# Mutating a minibinder against a FlgD/Vpr Ig-like domain protein

The target is a FlgD/Vpr Ig-like domain-containing protein from a Cloacimonadota bacterium.

Target sequence: MTGVVVTEGNITSGVDFTLVTDGDEIVIAATKLNGNYPNPFNPVTTIGYSIKETGNVTLEVYNLRGQLVKRLVNEVKQTGDYTVNWNGTDNSNKSVSSGVYFYKMVSEGNIGRYTSTKKMILMK

Starting binder sequence: DDEEDDAWFDALSPSEREDMEEIIMFIIELSDNPELRERLRRMTASQLRDFLRANGLPVLDPAAIERLLQVIRELQ

A model of the two together, with the target as the first chain:
């Protein structure tokens, strides 16, 4: 008889405690806007994001005047890691000026709403 | 072509540009809430200045506040 564990009046045996994890699980830990690369860019950058809870995701580009320039994502996304490209054009596919742009992700699931905004620099 | 509309921004010092960028990002972040968006649009310059200070954001001079009011007007 082996493997008997006694704790404060309890006896357990045959319990498998050998669950080995690294400190960073290999699954999506949290919904997150991960940033863009390259930055600065000319004229294409790749924006990365991670979705923990399935929900509706929008990812939009704004200019310095707070105006919507481009809607890159507007759909339901399941758990996972994603990328999307922006090629420096607006919703009419017209090239925009060099400068600072902001990109905002909103993810809306059953449990809650995530929002994050980051800056990127277009240098043509 | 919007070159003329952004000239005021390009004329700011580097630190003033960083302050304005931080504030515009904050405003864009808040714009998802339609009630808050409309409250922002109704603010006077004085109210906006107080709002920014209450949220720990940089102090803007009067000209910068007027430009920020224009940004808020353009929100959806």
């Amino acid at each position: 008889m082996t493997g008997v564990v006694v704790t404060e009046g309890n006896i357990t045996s045959g319990v498998d405690f050998t669950l080995v994890t690294d400190g960073d699980e290999i699954v999506i830990a949290a919904t997150k806007l991960n940033g863009n690369y390259p930055n600065p860019f000319n004229p294409v950058t790749t924006i990365g994001y991670s979705i923990k809870e399935t929900g509706n995701v929008t990812l939009e580009v704004y200019n310095l005047r707070g105006q919507l320039v481009k809607r890159l994502v507007n759909e339901v996304k399941q758990t996972g890691d994603y990328t999307v490209n922006w090629n420096g054009t607006d919703n009419s596919n017209k090239s925009v000026s060099s400068g600072v742009y902001f990109y905002k992700m909103v993810s809306e699931g059953n449990i809650g709403r995530y929002t994050s905004t980051k800056k990127m620099i277009l240098m043509k | 072509d919007d070159e003329e509309d952004d000239a005021w921004f390009d004329a700011l010092s580097p630190s003033e540009r960083e302050d304005m960028e931080e504030i515009i990002m904050f405003i864009i972040e808040l714009s998802d809430n339609p009630e808050l968006r409309e409250r922002l649009r109704r603010m006077t310059a004085s109210q906006l200045r107080d709002f920014l200070r209450a949220n720990g954001l940089p102090v803007l001079d009067p000209a910068a506040i007027e430009r920020l009011l224009q940004v808020i007007r353009e929100l959806q």

All structures and changes in binding described here came from computation, not from experiment.

## Glutamate 74 to asparagine

Changing the binder's glutamate 74 to asparagine greatly improved predicted binding, and this variant became the running best. Glu74, in helix 5, had rested against the target's loop residue Gln67 and hydrogen bonded to it. Asn74 stayed against Gln67 but bonded to the backbone of the target's Arg65 instead.

Asparagine is shorter and can donate hydrogen bonds as well as accept them, which may suit the exposed backbone of a loop. The binder also settled differently, bringing its Glu21 against the target's Lys119 and giving its Asp32 a hydrogen bond to Thr115, so the benefit may have been partly indirect.

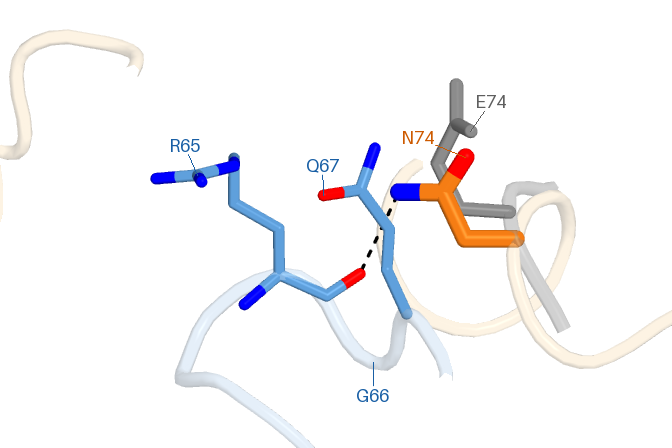
Glutamate 74 to asparagine beside Arg65, Gly66 and Gln67, with the old side chain in gray, the new one in orange and the target's residues in blue. In every panel, a dashed line is a polar contact in that particular model; the discussion ignores those that don't recur across predictions.

## Glutamine 47 to glutamate

With glutamine 47 mutated to glutamate, predicted binding was unchanged, and the running best stood. Neither side chain at this helix 4 position made lasting contact with the target, so the added charge had no evident partner.

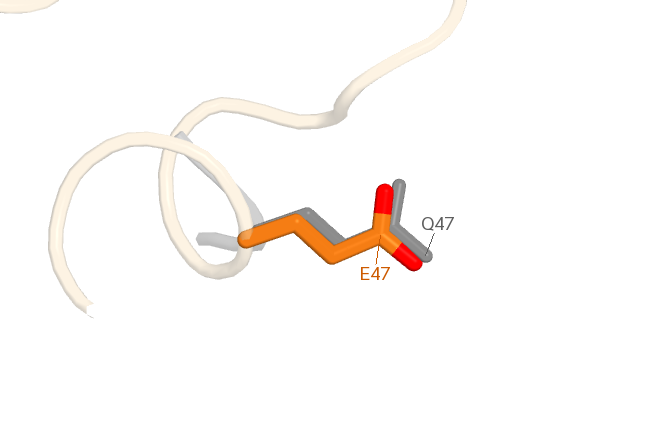
Glutamine 47 to glutamate, with no target residue near enough to show.

## Aspartate 6 to threonine

Replacing aspartate 6 with threonine reduced predicted binding, and the mutation was dropped. In the running best, Asp6 reached from the binder's N-terminal loop to form a salt bridge with the target's Arg65. Neutral Thr6 only grazed the target's Leu64, and the binder's Ile24 lost its own contact with that leucine. A faint nonpolar touch was probably a poor trade for a charge pair.

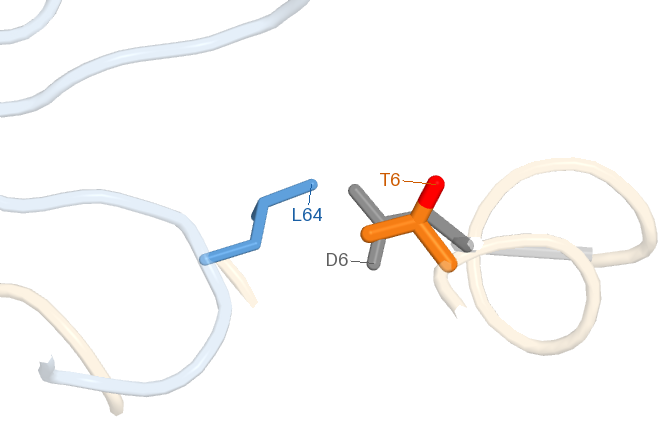
Aspartate 6 to threonine near the target's Leu64, with the old binder overlaid on the new pose.

## Phenylalanine 9 to serine and isoleucine 28 to valine

This variant combined phenylalanine 9 to serine with isoleucine 28 to valine. Predicted binding was much weaker, and neither mutation was kept.

Phe9, in helix 1, had leaned on the target's Leu64, whereas little Ser9 fell out of contact. In helix 2, Val28 preserved Ile28's contacts with the target's Tyr62 and Lys104, including a backbone hydrogen bond to the lysine, but no longer reached Phe102. The binder moved as well. Both mutations removed nonpolar bulk from a hydrophobic interface, a likely cause of the loss, though their shares could not be separated.

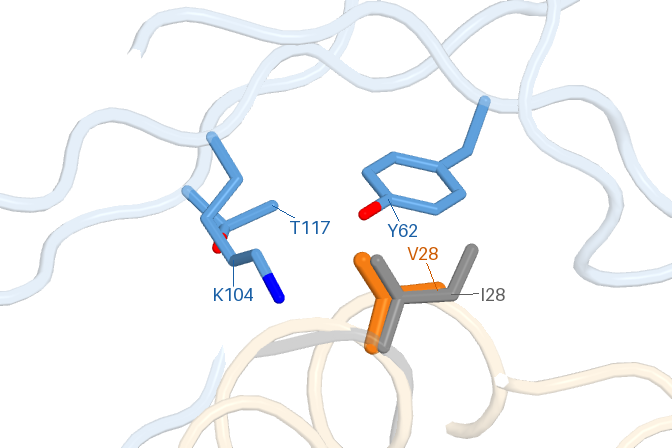
Isoleucine 28 to valine among the target's Tyr62, Lys104 and Thr117, with the old binder overlaid on the new pose.

## Leucine 75 to lysine

Predicted binding fell sharply when leucine 75 became lysine, so the leucine stayed. Near the binder's C-terminus, Leu75 had only brushed the target's Gly66, and Lys75 found no regular partner.

The larger changes lay elsewhere. As the binder repositioned, its Asn74 lost the bond to the target's Arg65 backbone, and its Asp32 gave up Val106 and Thr115 for a salt bridge with Lys104. The binder's Glu3 and Glu29 gained contacts with the target's Ser97 and Thr115, evidently without compensating. The leucine may have helped hold this end of the binder in place.

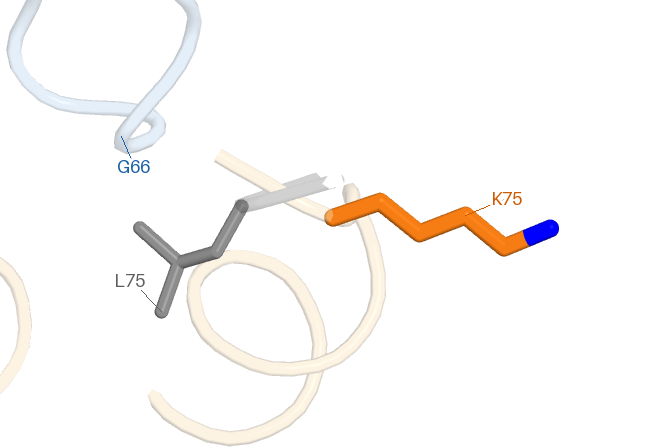
Leucine 75 to lysine next to the target's Gly66.

## Aspartate 2 to glutamate

Mutating aspartate 2 to glutamate left predicted binding about the same, and the change was not adopted. It lengthened an N-terminal side chain while preserving its charge, and neither version engaged the target consistently.

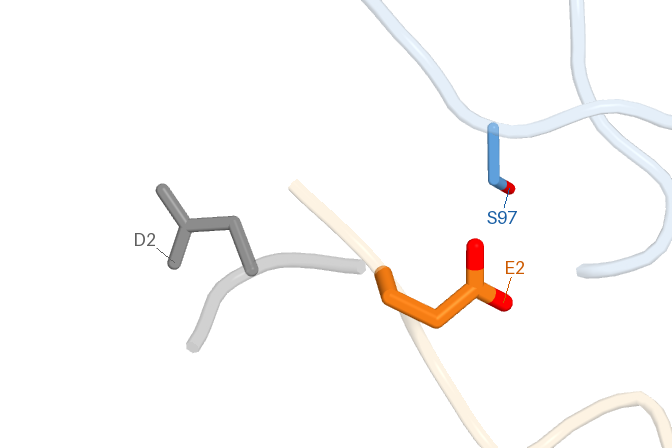
Aspartate 2 to glutamate near the target's Ser97, with the old binder overlaid on the new pose.

## Glutamate 3 to leucine and asparagine 74 to glutamate

Glutamate 3 to leucine, paired with asparagine 74 to glutamate, greatly reduced predicted binding. Both were discarded.

Glu3 had been at most a glancing neighbor of the target's Ser97, and Leu3 stayed clear. The restored Glu74 made a salt bridge with the target's Arg65 and a hydrogen bond to Gln67, but lacked asparagine's bond to the loop backbone. Meanwhile, the binder's Asp6 lost its bridge to Arg65, and its Asp32 left the target's Val106 and paired with Lys104. The result fitted the earlier preference for Asn74, although Leu3 may have contributed.

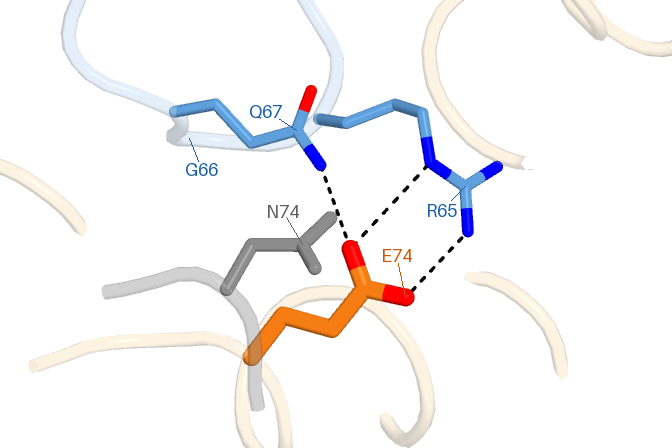
Asparagine 74 to glutamate beside the target's Arg65, Gly66 and Gln67.

## Phenylalanine 9 to tyrosine and aspartate 32 to alanine

Phenylalanine 9 to tyrosine came together with aspartate 32 to alanine. Predicted binding was stronger, and both mutations entered the running best.

Tyr9 kept an aromatic ring against the target's Leu64. Asp32, in helix 2, had touched the target's Val106, formed a salt bridge with Arg113 and hydrogen bonded to Thr115. Ala32 replaced all of this with a backbone hydrogen bond to Arg113. Farther away, the binder's Asp2 moved against the target's Arg65 and formed a salt bridge.

Confining a carboxylate at an interface strips away its water, so Asp32's contacts may have been worth less than they appeared. Neither mutation was tested alone, however, so the credit belonged to the pair.

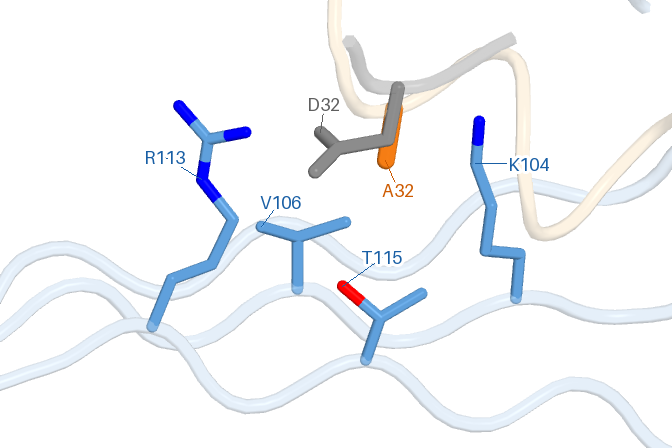
Aspartate 32 to alanine facing the target's Lys104, Val106, Arg113 and Thr115.

## Alanine 32 to valine and leucine 75 to tyrosine

Combining alanine 32 to valine with leucine 75 to tyrosine made predicted binding far weaker, and the running best was retained.

Val32 pressed against the target's Lys104 and Arg113 but lost the backbone hydrogen bond. Leu75 had by now nestled against the target's Tyr62 and Gly66; Tyr75 left the glycine and hydrogen bonded to Tyr62 and Lys104. Elsewhere, the binder's Asp6 gained contact with the target's Leu64, but its Asp2 and Asp5 lay less closely against Arg65 and its Glu21 left Val100. Either larger side chain might have disturbed the fit, and valine is also less comfortable in a helix than alanine.

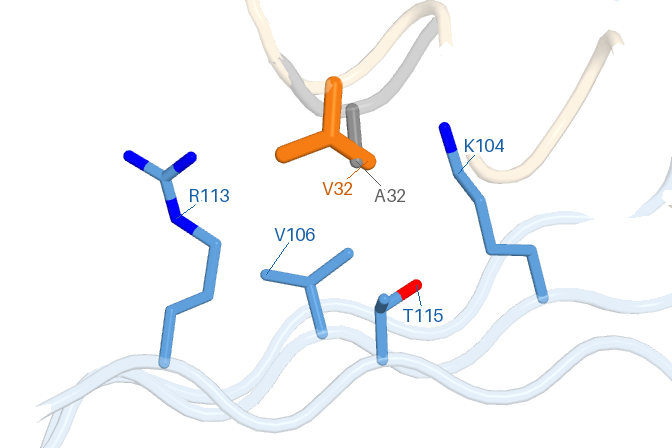
Alanine 32 to valine facing the target's Lys104, Val106, Arg113 and Thr115.

## Glutamate 29 to leucine

Swapping glutamate 29 for leucine made no real difference to predicted binding, and it was not carried forward. Glu29, in helix 2, had lain along the target strand at Thr115 and Ser116 and hydrogen bonded to the backbone of Thr117. With the binder slightly differently seated, Leu29 touched these residues and the target's Phe17, but its side chain could not hydrogen bond. The broader packing may have offset the lost bond.

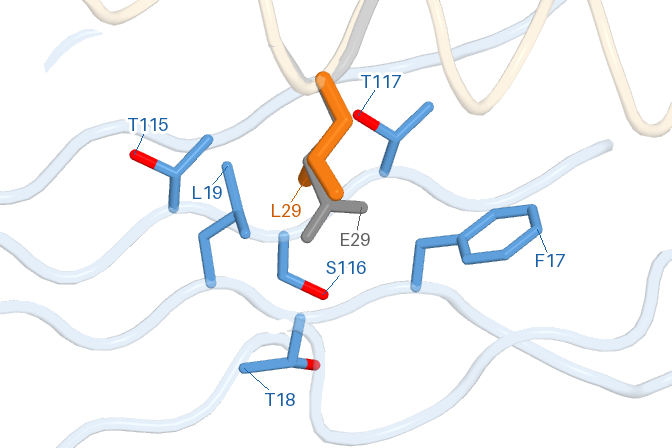
Glutamate 29 to leucine near the target's Phe17, Thr115, Ser116 and Thr117, with the old binder overlaid on the new pose.

## Glutamate 29 to histidine

Mutating glutamate 29 to histidine improved predicted binding, making this variant the running best. His29 lay across the target's Thr115, Ser116 and Thr117 and also hydrogen bonded to Thr117. Its flat, polar ring plausibly combined broad packing, like leucine's, with hydrogen bonding, like glutamate's.

The binder adjusted its position, and its Ala32 came to rest on the target's Lys104. The gain came despite looser contact between the binder's Asp2, Glu21 and Leu75 and the target's Arg65, Phe102 and Gly66, respectively.

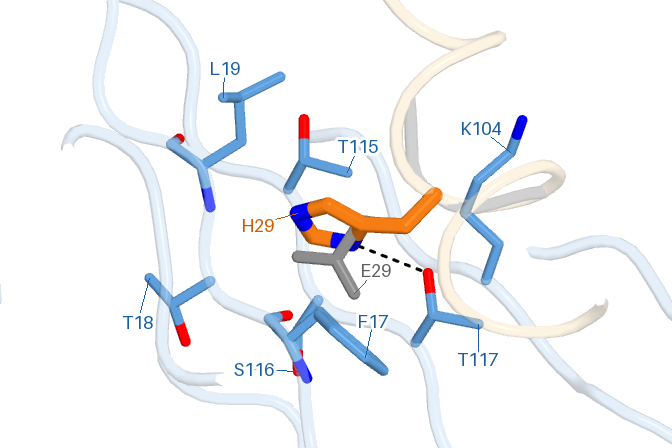
Glutamate 29 to histidine near the target's Lys104, Thr115, Ser116 and Thr117, with the old binder overlaid on the new pose.

## Aspartate 6 to leucine and isoleucine 24 to leucine

A variant carrying aspartate 6 to leucine and isoleucine 24 to leucine had weaker predicted binding and was set aside. Leu6 exchanged the salt bridge with the target's Arg65 for contact with Leu64. In helix 2, Leu24 met the same target residues as Ile24, namely Leu64 and Phe102, though the binder as a whole moved. The missing salt bridge was the natural suspect, given the Thr6 result, but the altered shape at position 24 could also have mattered.

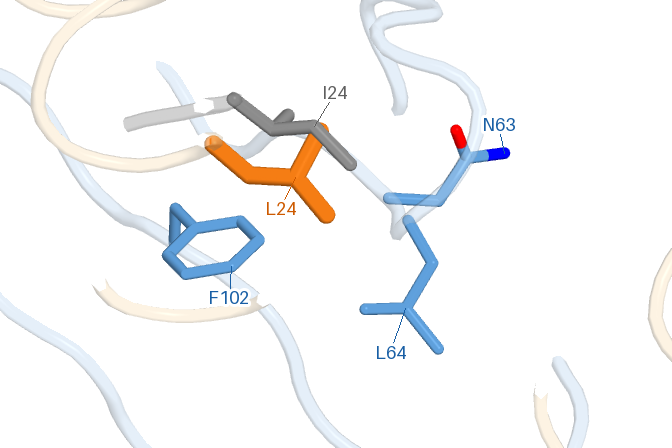
Isoleucine 24 to leucine beside the target's Asn63, Leu64 and Phe102.

## Aspartate 50 to alanine

Predicted binding held steady when aspartate 50 was changed to alanine, and the running best stayed in place. The binder's placement varied, but this helix 4 position remained off the interface with either residue.

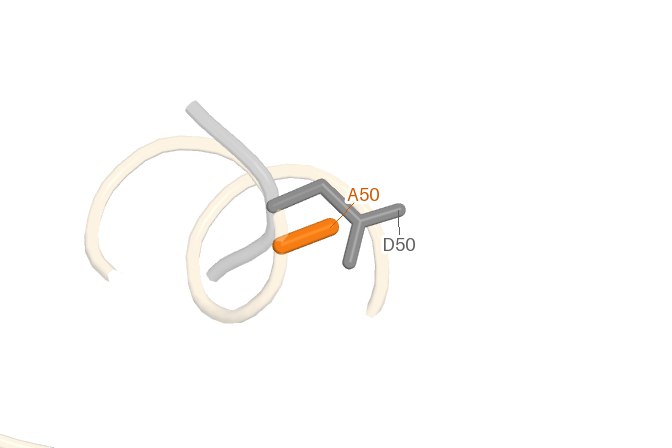
Aspartate 50 to alanine, with no target residue close enough to draw.

## Leucine 36 to serine and alanine 54 to lysine

Together, leucine 36 to serine and alanine 54 to lysine left predicted binding unchanged, and neither was retained. Position 36, in helix 3, had no persistent target partner before or after. Ala54, in helix 4, had skimmed the target's Val5, and Lys54 lost that touch at no apparent cost.

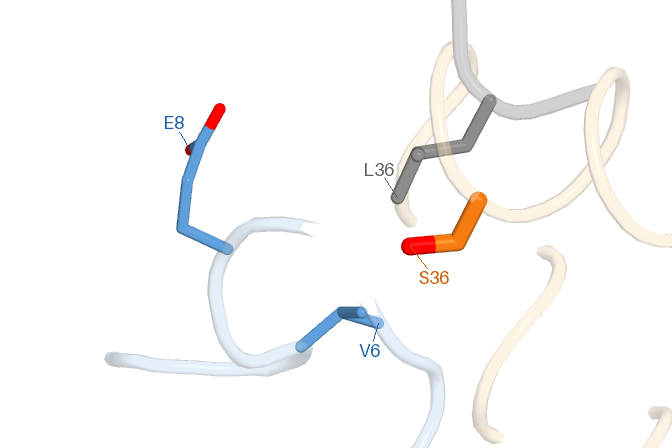
Leucine 36 to serine near the target's Val6 and Glu8.

## Asparagine 33 to aspartate

Turning asparagine 33 into aspartate had no clear effect on predicted binding, so the asparagine remained. This loop position just after helix 2 only grazed the target's Arg113 in either form, even as the binder shifted. A negative charge near an arginine can look attractive, but no salt bridge formed.

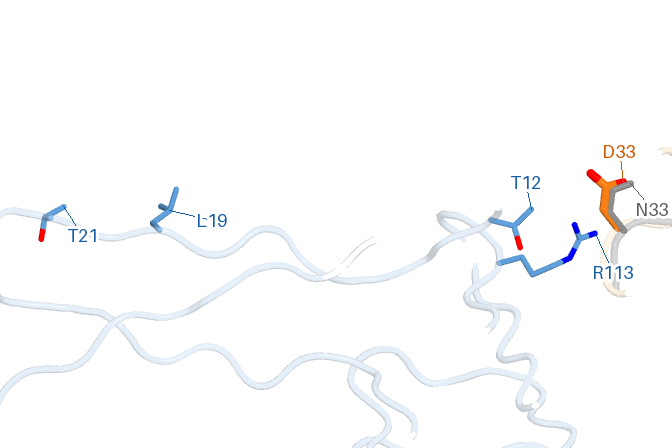
Asparagine 33 to aspartate near the target's Thr12, Leu19, Thr21 and Arg113.

## Leucine 30 to alanine

Trimming leucine 30 to alanine gave similar predicted binding and did not displace the running best. The binder's orientation changed, but neither residue held on to the target. Although it neighbors His29 in helix 2, this side chain probably pointed away from the interface.

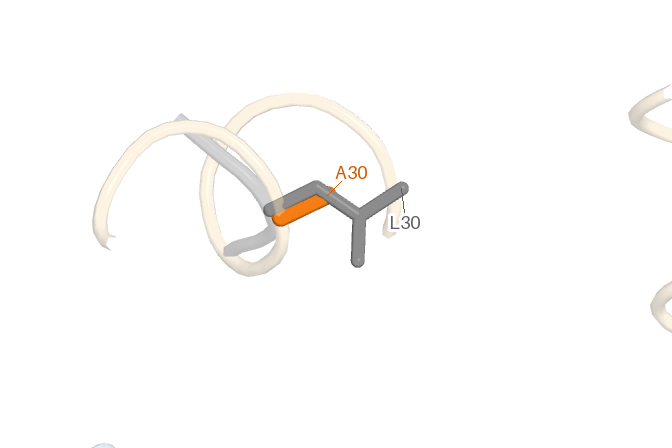
Leucine 30 to alanine, with no target residue within drawing range.

## Glutamine 47 to glutamate

Glutamine 47 to glutamate, now made in a binder carrying Tyr9, His29 and Ala32, again left predicted binding unchanged and was not kept. The binder sat differently, but position 47 still had no stable partner on the target.

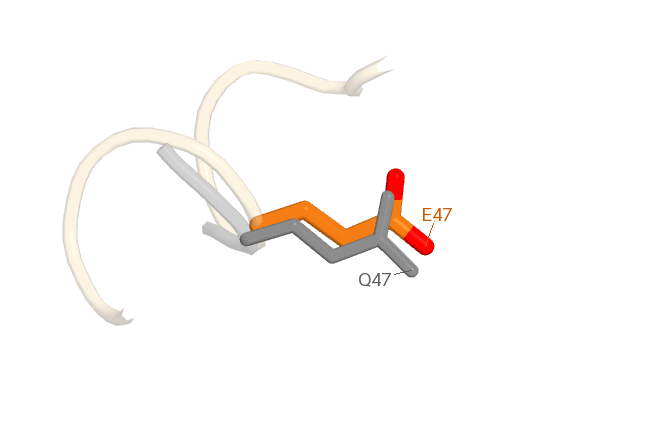
Glutamine 47 to glutamate, with no target residue nearby to display.

## What this target wants from a binder

The best design overall carried phenylalanine 9 to tyrosine, glutamate 29 to histidine, aspartate 32 to alanine and glutamate 74 to asparagine. Its predicted binding was much stronger than the starting binder's, and its interface was modelled with confidence.

Final binder sequence: DDEEDDAWYDALSPSEREDMEEIIMFIIHLSANPELRERLRRMTASQLRDFLRANGLPVLDPAAIERLLQVIRNLQ

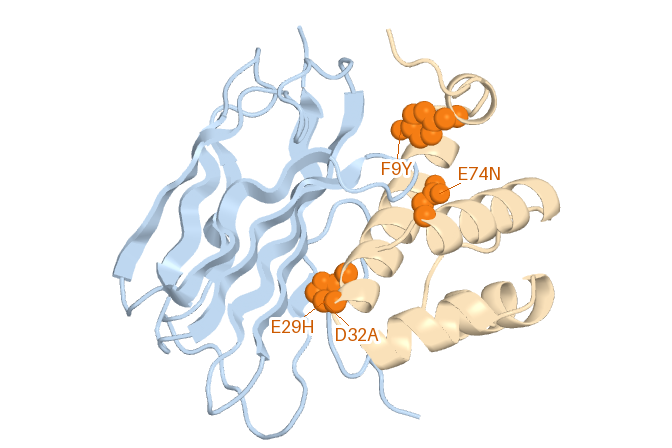
The final complex, with the target in pale blue, the binder in pale orange and the side chains that differ from the start as orange spheres.

The predictions favored a well-filled hydrophobic center. The binder's Ile24, Met25 and Ile28 surrounded the target's Phe102, with Ile28 also reaching Tyr62, while Ile24 and an aromatic residue at position 9 covered the target's Leu64. Shrinking positions 9 and 28 together was costly.

Along the target's strands, the predictions favored histidine at binder position 29, able to both pack and hydrogen bond at Thr117. Small alanine at position 32 did well, at least alongside Tyr9. The binder's Glu21 and Ser31, never mutated, supplied a salt bridge to the target's Lys119 and a hydrogen bond to Lys104.

At the target's Arg65 loop, the predictions favored an acidic N-terminus and a short amide at position 74. The binder's Asp2, Glu4 and Asp6 paired with the arginine's charge, Val71 lay against it, and Asn74 bonded to its backbone.

The changes to avoid, as far as the predictions went, were removing the charge at binder position 6, returning to glutamate at 74 and placing lysine at 75. Enlarging positions 32 and 75 together also fared poorly, despite new contacts. The mutations tried at positions 2, 30, 33, 36, 47, 50 and 54 were tolerated but offered no predicted gain.